Client: The target is a CdiI immunity protein domain-containing protein from Pseudomonadota.

Target sequence: MSNDRFDQELFQRIDEVLLYHWDPDGIARDPVEREHYASFVPEIFSALLDDADGQRVMEILLLLETEFLGLSPRPSHARRVADILVDWRAVLEHKYTGASSY

Starting antibody Fv, with heavy (HC) and light (LC) chains each numbered sequentially: VH: EVQLQQSGPVLVKPGASVKISCKASGYTFTSVHMHWVRQSNGKSLEWIGRISPKSGSTSYKHNFKDKASLTVDKSSSTAYMELHSLTSEDSAVYYCARWPLNYWGQGTTLTVSS VL: QAVVTQESALTTSPGETVTLTCRSSTGAITRRDSVNWVQEKPDHLFTGLIAGTSLRVPGVPARFSGSLIGDKAALTITGAQTEDEAIYFCALLDGNRWVFGGGTKLTVL

Folding the sequences together gives this model.
């Protein structure tokens, strides 16, 4: 996929979803901390494009929670966040490429 | 803590195959992709490929698609790389490294000599 | 088919700040990319320092930081120490594949 507008918007949506829906450290209300999760976005983007059902995305979120952030894993929450991201990919695929994610 | 223990050095003749092991401990083996990298004498690192221990899914650098075969054994938390049709150009130190390349094995020296 | 380029060698002194850079042949390295930094010490001892361009691996000393500077990724050592003498590789994520740079030999004198 080489649609630059698709990529730009998907990156933005991943960034927002990690901050406002995933947010395992609870920092969404603090504007100084908005870039807290930014280093994860490119890895999530790559996994999301290669993984139709979001399983790899969910596994990355769980590892980040435990190994990098030192938190207890939240598998059901990670599953829900991955589903939101898969839905965004499908919406943006329809919007920019005219292709369905079927 | 996290440890990746690789099998010992290997000396083989051209045309042979070899299987290198990487035993993981200190983390949940199936939660993290395993990557393989080689370093030829005095040269930069070259990424070979990666495997998902959960699904068995693999991805390879183009020039390694016919050279390397990655597998895992979940019950022993061990990743394997089989290298085929070896030539002297394959002599190198081979590493396993888990995603995101933060922990590395000690390396396995492969020497292909007639 | 990206080619990743690093300085071949840099020299610094204890206490100094030194910055290593990582450049891609395919264009600017941006927040859409991911760059990892690894350290090689003698006898093939590799450890990861930075993941995701700027995330310090747990246990790595705070003097190591990753960032973007212009169109390059950078590893900065603030207050270099003699034990930081090593070879430093960057790895750029290109799709699901990693492309390594040639490595920078850092000498601390």
């Amino acid at each position: 996929m080489s649609n630059d507008r698709f990529d730009q918007e998907l990156f933005q949506r991943i960034d927002e979803v990690l901050l406002y829906h995933w947010d395992p450290d609870g920092i969404a209300r603090d504007p100084v901390e908005r870039e807290h999760y930014a280093s994860f976005v490119p890895e999530i983007f790559s996994a999301l494009l290669d993984d139709a059902d979001g399983q790899r995305v969910m596994e990355i979120l769980l590892l980040l929670e435990t190994e990098f952030l030192g938190l207890s894993p939240r598998p059901s929450h990670a599953r829900r966040v991955a589903d939101i991201l898969v839905d965004w990919r499908a919406v943006l695929e329809h919007k920019y490429t005219g292709a369905s994610s079927y | 803590e996290v440890q990746l223990q690789q099998s010992g050095p290997v000396l083989v003749k051209p045309g042979a195959s070899v299987k290198i092991s990487c035993k993981a401990s200190g983390y949940t083996f199936t939660s993290v992709h395993m990557h393989w990298v080689r370093q030829s004498n005095g040269k930069s690192l070259e990424w070979i490929g990666r495997i998902s221990p959960k699904s068995g899914s693999t991805s390879y650098k183009h020039n390694f698609k016919d050279k390397a075969s990655l597998t895992v054994d979940k019950s022993s938390s061990t990743a394997y790389m089989e290298l085929h049709s070896l030539t002297s150009e394959d002599s190198a130190v081979y590493y396993c490294a888990r995603w995101p390349l933060n922990y590395w094995g000690q390396g396995t020296t492969l020497t292909v000599s007639s | 088919q990206a080619v990743v380029t690093q300085e071949s060698a840099l020299t610094t002194s204890p206490g100094e700040t030194v910055t290593l850079t990582c450049r891609s042949s395919t264009g600017a390295i941006t927040r859409r990319d991911s760059v990892n930094w690894v350290q090689e010490k003698p006898d093939h001892l590799f450890t990861g320092l930075i993941a995701g361009t700027s995330l310090r691996v747990p246990g790595v000393p705070a003097r190591f930081s990753g960032s973007l500077i212009g169109d390059k990724a950078a590893l900065t050592i603030t207050g270099a120490q003699t034990e930081d003498e090593a070879i430093y590789f960057c790895a750029l994520l290109d799709g699901n594949r990693w492309v390594f740079g040639g490595g920078t030999k850092l000498t601390v004198l």

Consultant: All structures and changes in binding here are computed, not measured.

Client: What would you expect HC Y27F with LC N96L to do to binding, if anything?

Consultant: Probably weaken it. LC Asn96 hydrogen-bonds to target Ser46 and Asp50, which a leucine side chain cannot do, while HC Tyr27 only grazes target Glu67. The variant has no reliable modelled placement, so blaming the lost bonds is an inference. The starting sequence stays the working design.

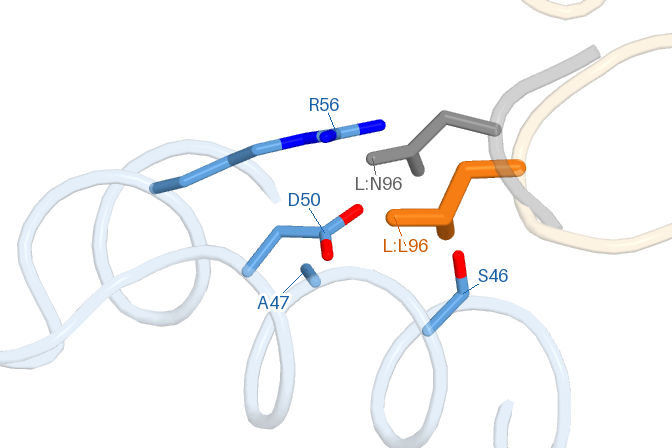
LC N96L overlaid on the earlier pose near target Ser46 and Asp50, with the old side chain gray, the new orange and target residues blue. Each close-up shows one of several predicted models, with close polar atoms joined by dashes; the description keeps to bonds found in a majority of the models.

Client: Up, down or flat: how does HC V32I with LC D33E affect binding?

Consultant: Down, by prediction. HC Val32 rests against target Leu63, and LC Asp33 brushes target Pro42. Both swaps keep the chemistry and add a carbon. Crowding is conceivable, but without a dependable pose the cause is unclear.

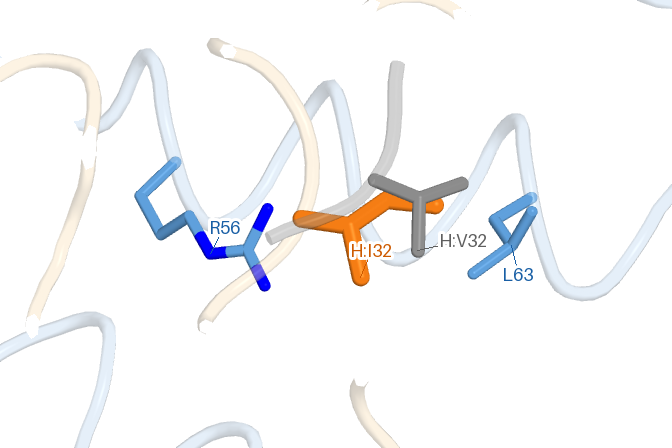
HC V32I beside target Arg56 and Leu63.

Client: Estimate whether HC W99N with LC L93H improves, impairs or maintains binding.

Consultant: It likely impairs predicted binding. HC Trp99 hydrogen-bonds to target Glu43 and lies against target Ile60 and Leu63; LC Leu93 also meets that glutamate. The new arrangement is uncertain, but a small, polar asparagine seems a poor cover for those hydrophobic residues.

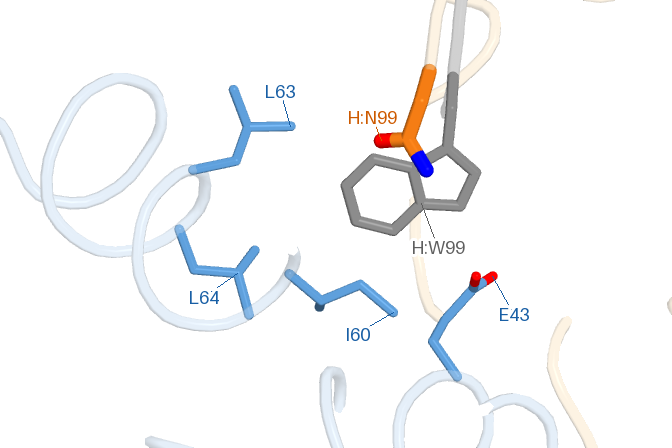
HC W99N overlaid on the earlier pose, with target Glu43, Ile60, Leu63 and Leu64.

Client: What should I expect from LC R32Y with LC S34N?

Consultant: Probably much stronger binding, according to the prediction. LC Arg32 contacts target Gln8 and Phe11; tyrosine keeps these and adds target Asp7 and Phe45, plausibly because its ring suits an aromatic patch. LC Ser34 sits against target Pro42, whereas the longer asparagine hydrogen-bonds to target Glu43 and Ser46.

LC Arg31 trades its salt bridge with target Asp15 for contact with target Phe11. HC Val32 eases off target Leu63, and HC Trp99 loses its hydrogen bond to target Glu43. Both swaps enter the working design and share the credit.

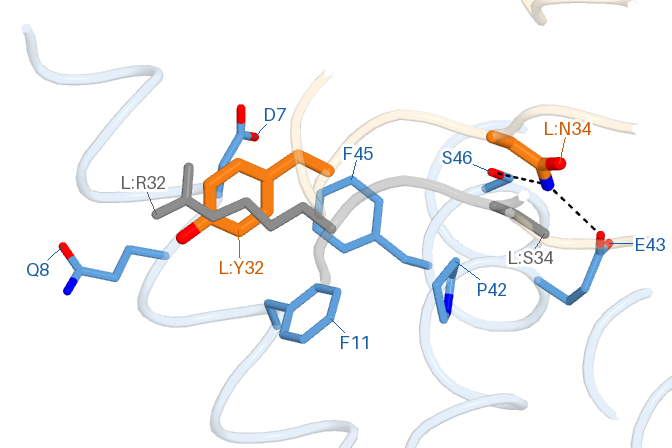
LC R32Y and S34N with target Asp7, Gln8, Phe11, Glu43, Phe45 and Ser46.

Client: Does binding go up, down or stay flat with HC V32M and LC Y32S?

Consultant: Sharply down, as computed. Serine removes the ring lying across target Asp7, Gln8, Phe11 and Phe45, while HC Val32 only skims target Arg56 and Leu63. The missing ring is the likelier cause, though this design cannot be placed with confidence.

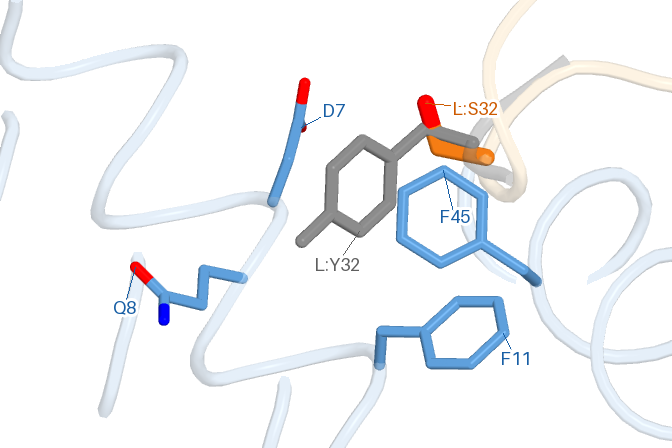
LC Y32S overlaid on the earlier pose, with target Asp7, Gln8, Phe11 and Phe45.

Client: Would HC W99I with HC Y103Q improve, impair or maintain binding?

Consultant: It is expected to impair it greatly. HC Trp99 spans target Glu43, Arg56, Ile60 and Leu63, and HC Tyr103 just reaches target Glu67. Neither replacement holds a lasting contact, and the antibody shifts. Isoleucine is hydrophobic too, which suggests that tryptophan's breadth matters.

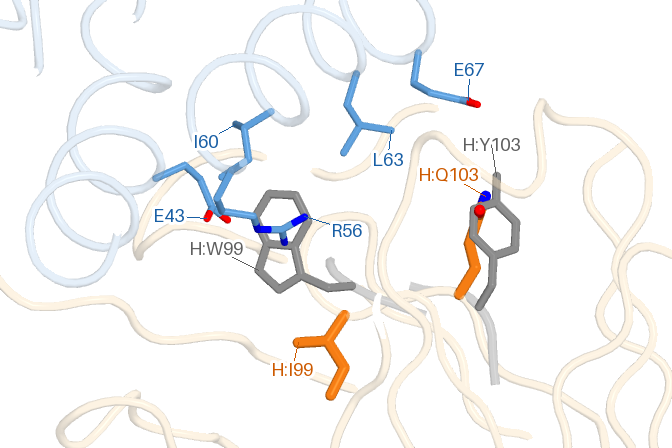
HC W99I and Y103Q with target Glu43, Arg56, Ile60, Leu63 and Glu67.

Client: What might LC P58I with LC L93V do to binding strength?

Consultant: Probably weaken it a great deal, the prediction says. LC Pro58 rests on target Phe68. Isoleucine keeps that contact, reaches target Gly70 and makes a backbone hydrogen bond with target Glu67. LC Val93 loses leucine's faint touch on target Ser46.

The antibody moves, gaining contacts that include a salt bridge from LC Arg31 to target Glu35. However, LC Arg31 leaves target Phe11, and LC Tyr32 leaves target Asp7 and Gln8. Those losses may outweigh the gains.

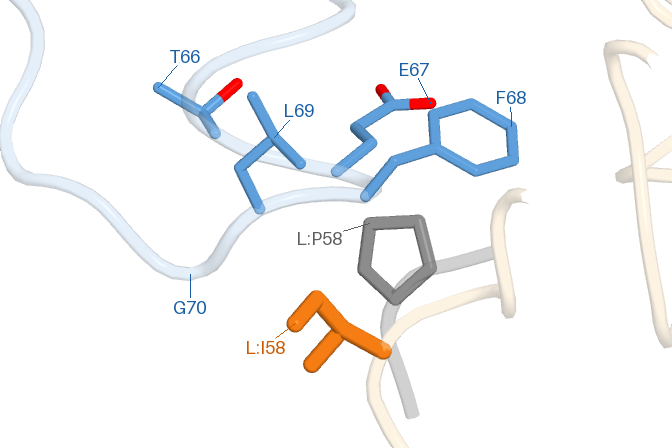
LC P58I, with the old binder overlaid on the new pose, near target Glu67, Phe68 and Gly70.

Client: Up, down or flat for LC R31M with LC S54Y?

Consultant: Far down, in the prediction. Methionine loses LC Arg31's contact with target Phe11, and LC Tyr54 merely grazes target Ser39, as serine does. Hydrogen bonds appear from HC His33 to target Arg56 and from HC Trp99 to target Glu43, so the contacts don't readily explain so large a drop.

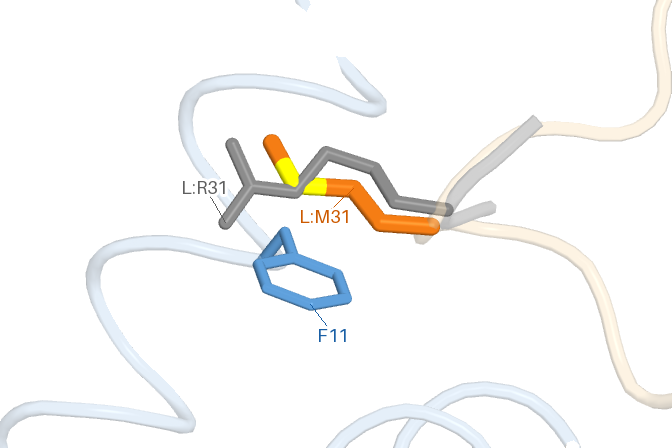
LC R31M beside target Phe11.

Client: What is your estimate for HC H33T with LC N34S?

Consultant: It likely impairs modelled binding severely. Back at serine, LC position 34 gives up its hydrogen bonds to target Glu43 and Ser46 and leans on target Pro42. HC Thr33 hardly reaches target Arg56, which histidine lies against. The pose changes, and despite some new packing elsewhere, LC Tyr32 slips off target Asp7 and Gln8. Asparagine may help hold that loop in position.

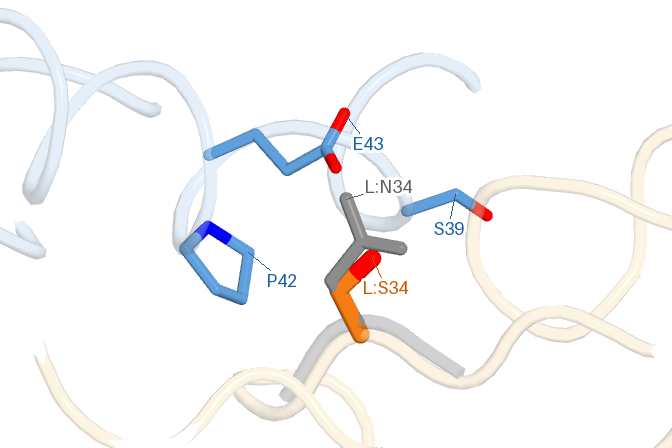
LC N34S, with the old binder overlaid on the new pose, near target Ser39, Pro42 and Glu43.

Client: How would you expect LC Y32F with LC N34S to affect binding?

Consultant: I'd expect it to weaken greatly. The swaps remove the hydroxyl from the ring beside target Phe11 and the amide that bonds to target Glu43 and Ser46. No trustworthy pose emerges. Both designs restoring LC Ser34 fare badly, so this doesn't establish that the tyrosine hydroxyl is needed.

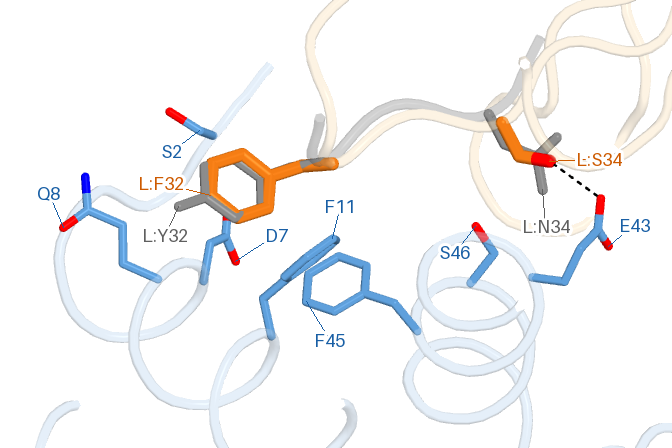
LC Y32F and N34S with target Asp7, Gln8, Phe11, Glu43, Phe45 and Ser46.

Client: Is binding up, down or flat with LC L55S and LC L93M?

Consultant: Predicted to be steeply down. LC Leu55 nestles against target Phe40 and Phe68, while LC Leu93 only skims target Ser46. Serine would presumably leave those rings poorly covered, although the variant's placement is unresolved.

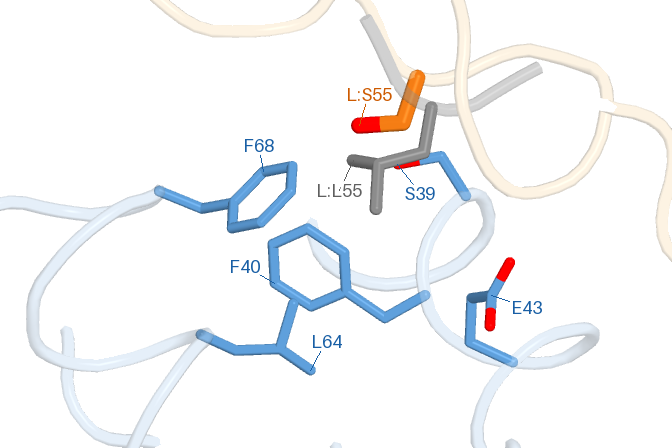
LC L55S overlaid on the earlier pose, with target Ser39, Phe40 and Phe68.

Client: Estimate whether HC S31G with HC H33D improves, impairs or maintains binding.

Consultant: It likely improves computed binding. HC His33 simply rests against target Arg56, whereas negatively charged aspartate forms a salt bridge with it. HC Ser31 brushes target Arg56 and Glu59, and glycine brushes only the latter. The charge pairing is the natural explanation, though it isn't tested alone. Both swaps join the working design.

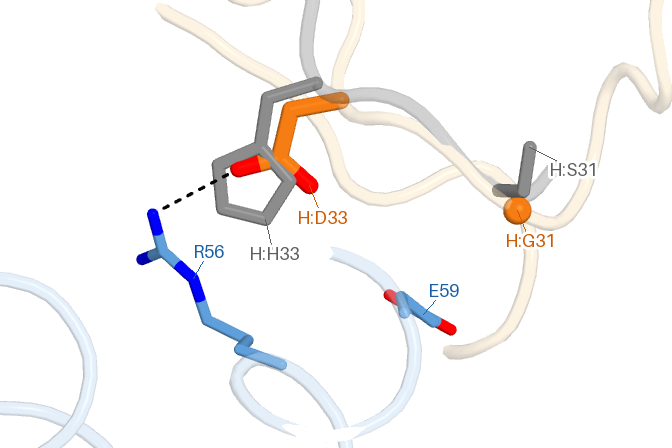
HC H33D and S31G with target Arg56 and Glu59.

Client: What, if anything, would LC D33H with LC R97T do?

Consultant: Probably strengthen binding, going by the prediction. LC position 33 grazes target Pro42 before and after, and LC position 97 has no persistent target contact either way. The contacts don't explain the gain, but the working design takes both swaps.

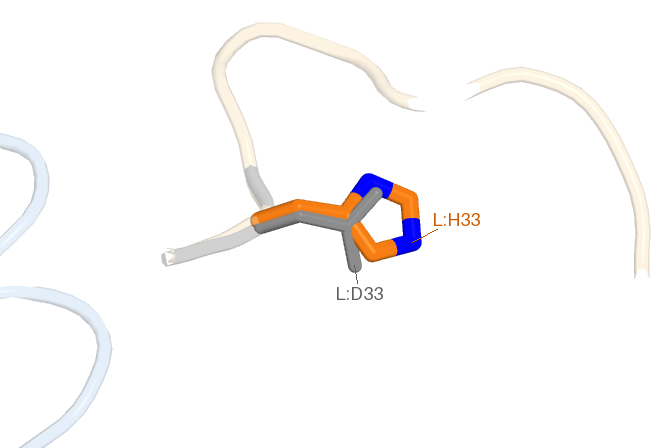
LC D33H, with no target residue near enough to be drawn.

Client: Up, down or flat: how about HC V32T with HC K54G?

Consultant: Up, as modelled. Old and new residues alike make only glancing contact, HC position 32 with target Leu63 and HC position 54 with target Gln55 and Glu59. Elsewhere, HC Arg50 now lies against target Arg56 and HC Trp99 reaches target Phe68, so the benefit may be indirect. Both swaps carry forward.

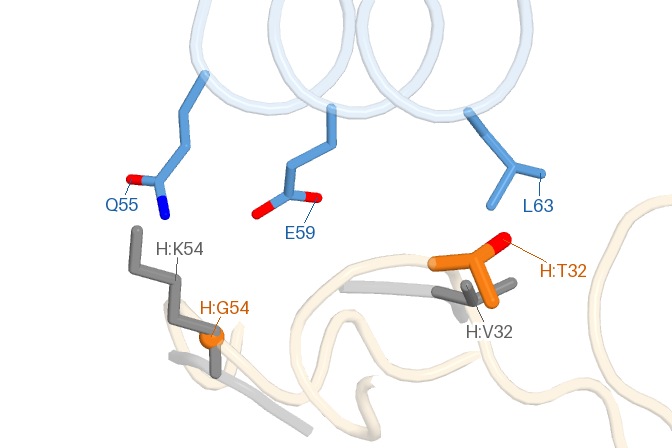
HC K54G and V32T with target Gln55, Glu59 and Leu63.

Client: Does HC T32I with HC R98L improve, impair or maintain binding?

Consultant: It likely impairs it, on these predictions. Isoleucine sits closer than threonine, meeting target Glu59 and Leu63, but leucine forfeits HC Arg98's salt bridge with target Glu67. HC Trp99 also loses its hold on target Glu43. Extra packing by HC Pro100 and Leu101 apparently cannot repay those polar losses.

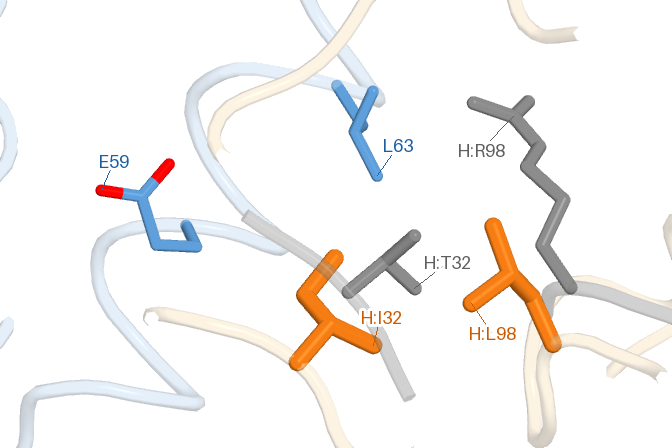
HC T32I and R98L, with the old binder overlaid on the new pose, near target Glu59 and Leu63.

Client: What would you expect of HC D33G with HC R50K?

Consultant: Probably much weaker predicted binding. Glycine removes HC Asp33's salt bridge with target Arg56. HC Lys50 pairs with target Asp50, where arginine lies against target Arg56. Although like charges are no longer brought together at these positions, the lost bridge may matter more. HC Trp99 also trades target Phe68 for target Arg56. Neither swap is kept.

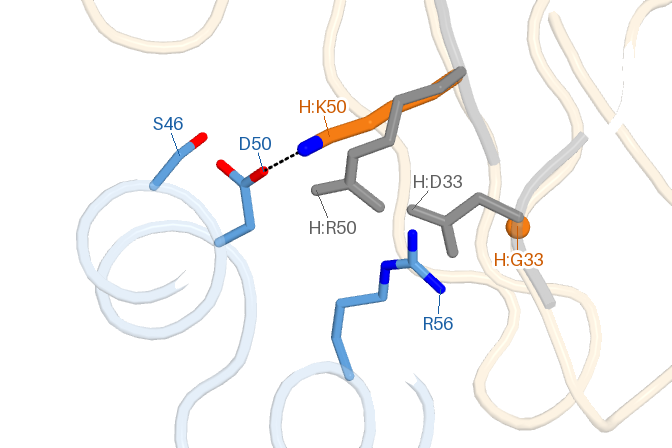
HC R50K and D33G, with the old binder overlaid on the new pose, near target Ser46, Asp50 and Arg56.

Client: Which design comes out best overall?

Consultant: The one carrying HC S31G, V32T, H33D and K54G with LC R32Y, D33H, S34N and R97T. It is predicted to bind far better than the start, with a confidently modelled interface.

Its sequence: VH: EVQLQQSGPVLVKPGASVKISCKASGYTFTGTDMHWVRQSNGKSLEWIGRISPGSGSTSYKHNFKDKASLTVDKSSSTAYMELHSLTSEDSAVYYCARWPLNYWGQGTTLTVSS VL: QAVVTQESALTTSPGETVTLTCRSSTGAITRYHNVNWVQEKPDHLFTGLIAGTSLRVPGVPARFSGSLIGDKAALTITGAQTEDEAIYFCALLDGNTWVFGGGTKLTVL

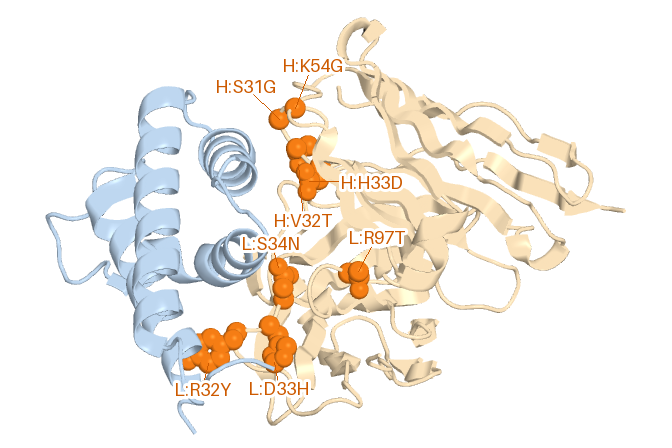
The whole final complex, with the target pale blue, the binder pale orange and side chains that differ from the start as orange spheres.

Client: So what does this target want from a binder?

Consultant: The predictions favor broad rings on its hydrophobic patches: LC Tyr32 against target Phe11 and Phe45, and HC Trp99 across target Ile60, Leu63 and Phe68. Nonpolar LC Leu55, LC Pro58 and HC Pro100 also gather around target Phe68, while LC Arg31 helps cover target Phe11.

They also favor matched polar partners: the amide of LC Asn34 for target Glu43 and Ser46, acidic HC Asp33 for target Arg56, and basic HC Arg98 for target Glu67, with polar LC Asn96 kept beside target Asp50.

They argue against shrinking the rings, trading polar partners for hydrophobic bulk, or gaining local contacts while pulling LC Tyr32 off target Asp7 and Gln8. Because the swaps come in pairs, each position's preference remains an inference.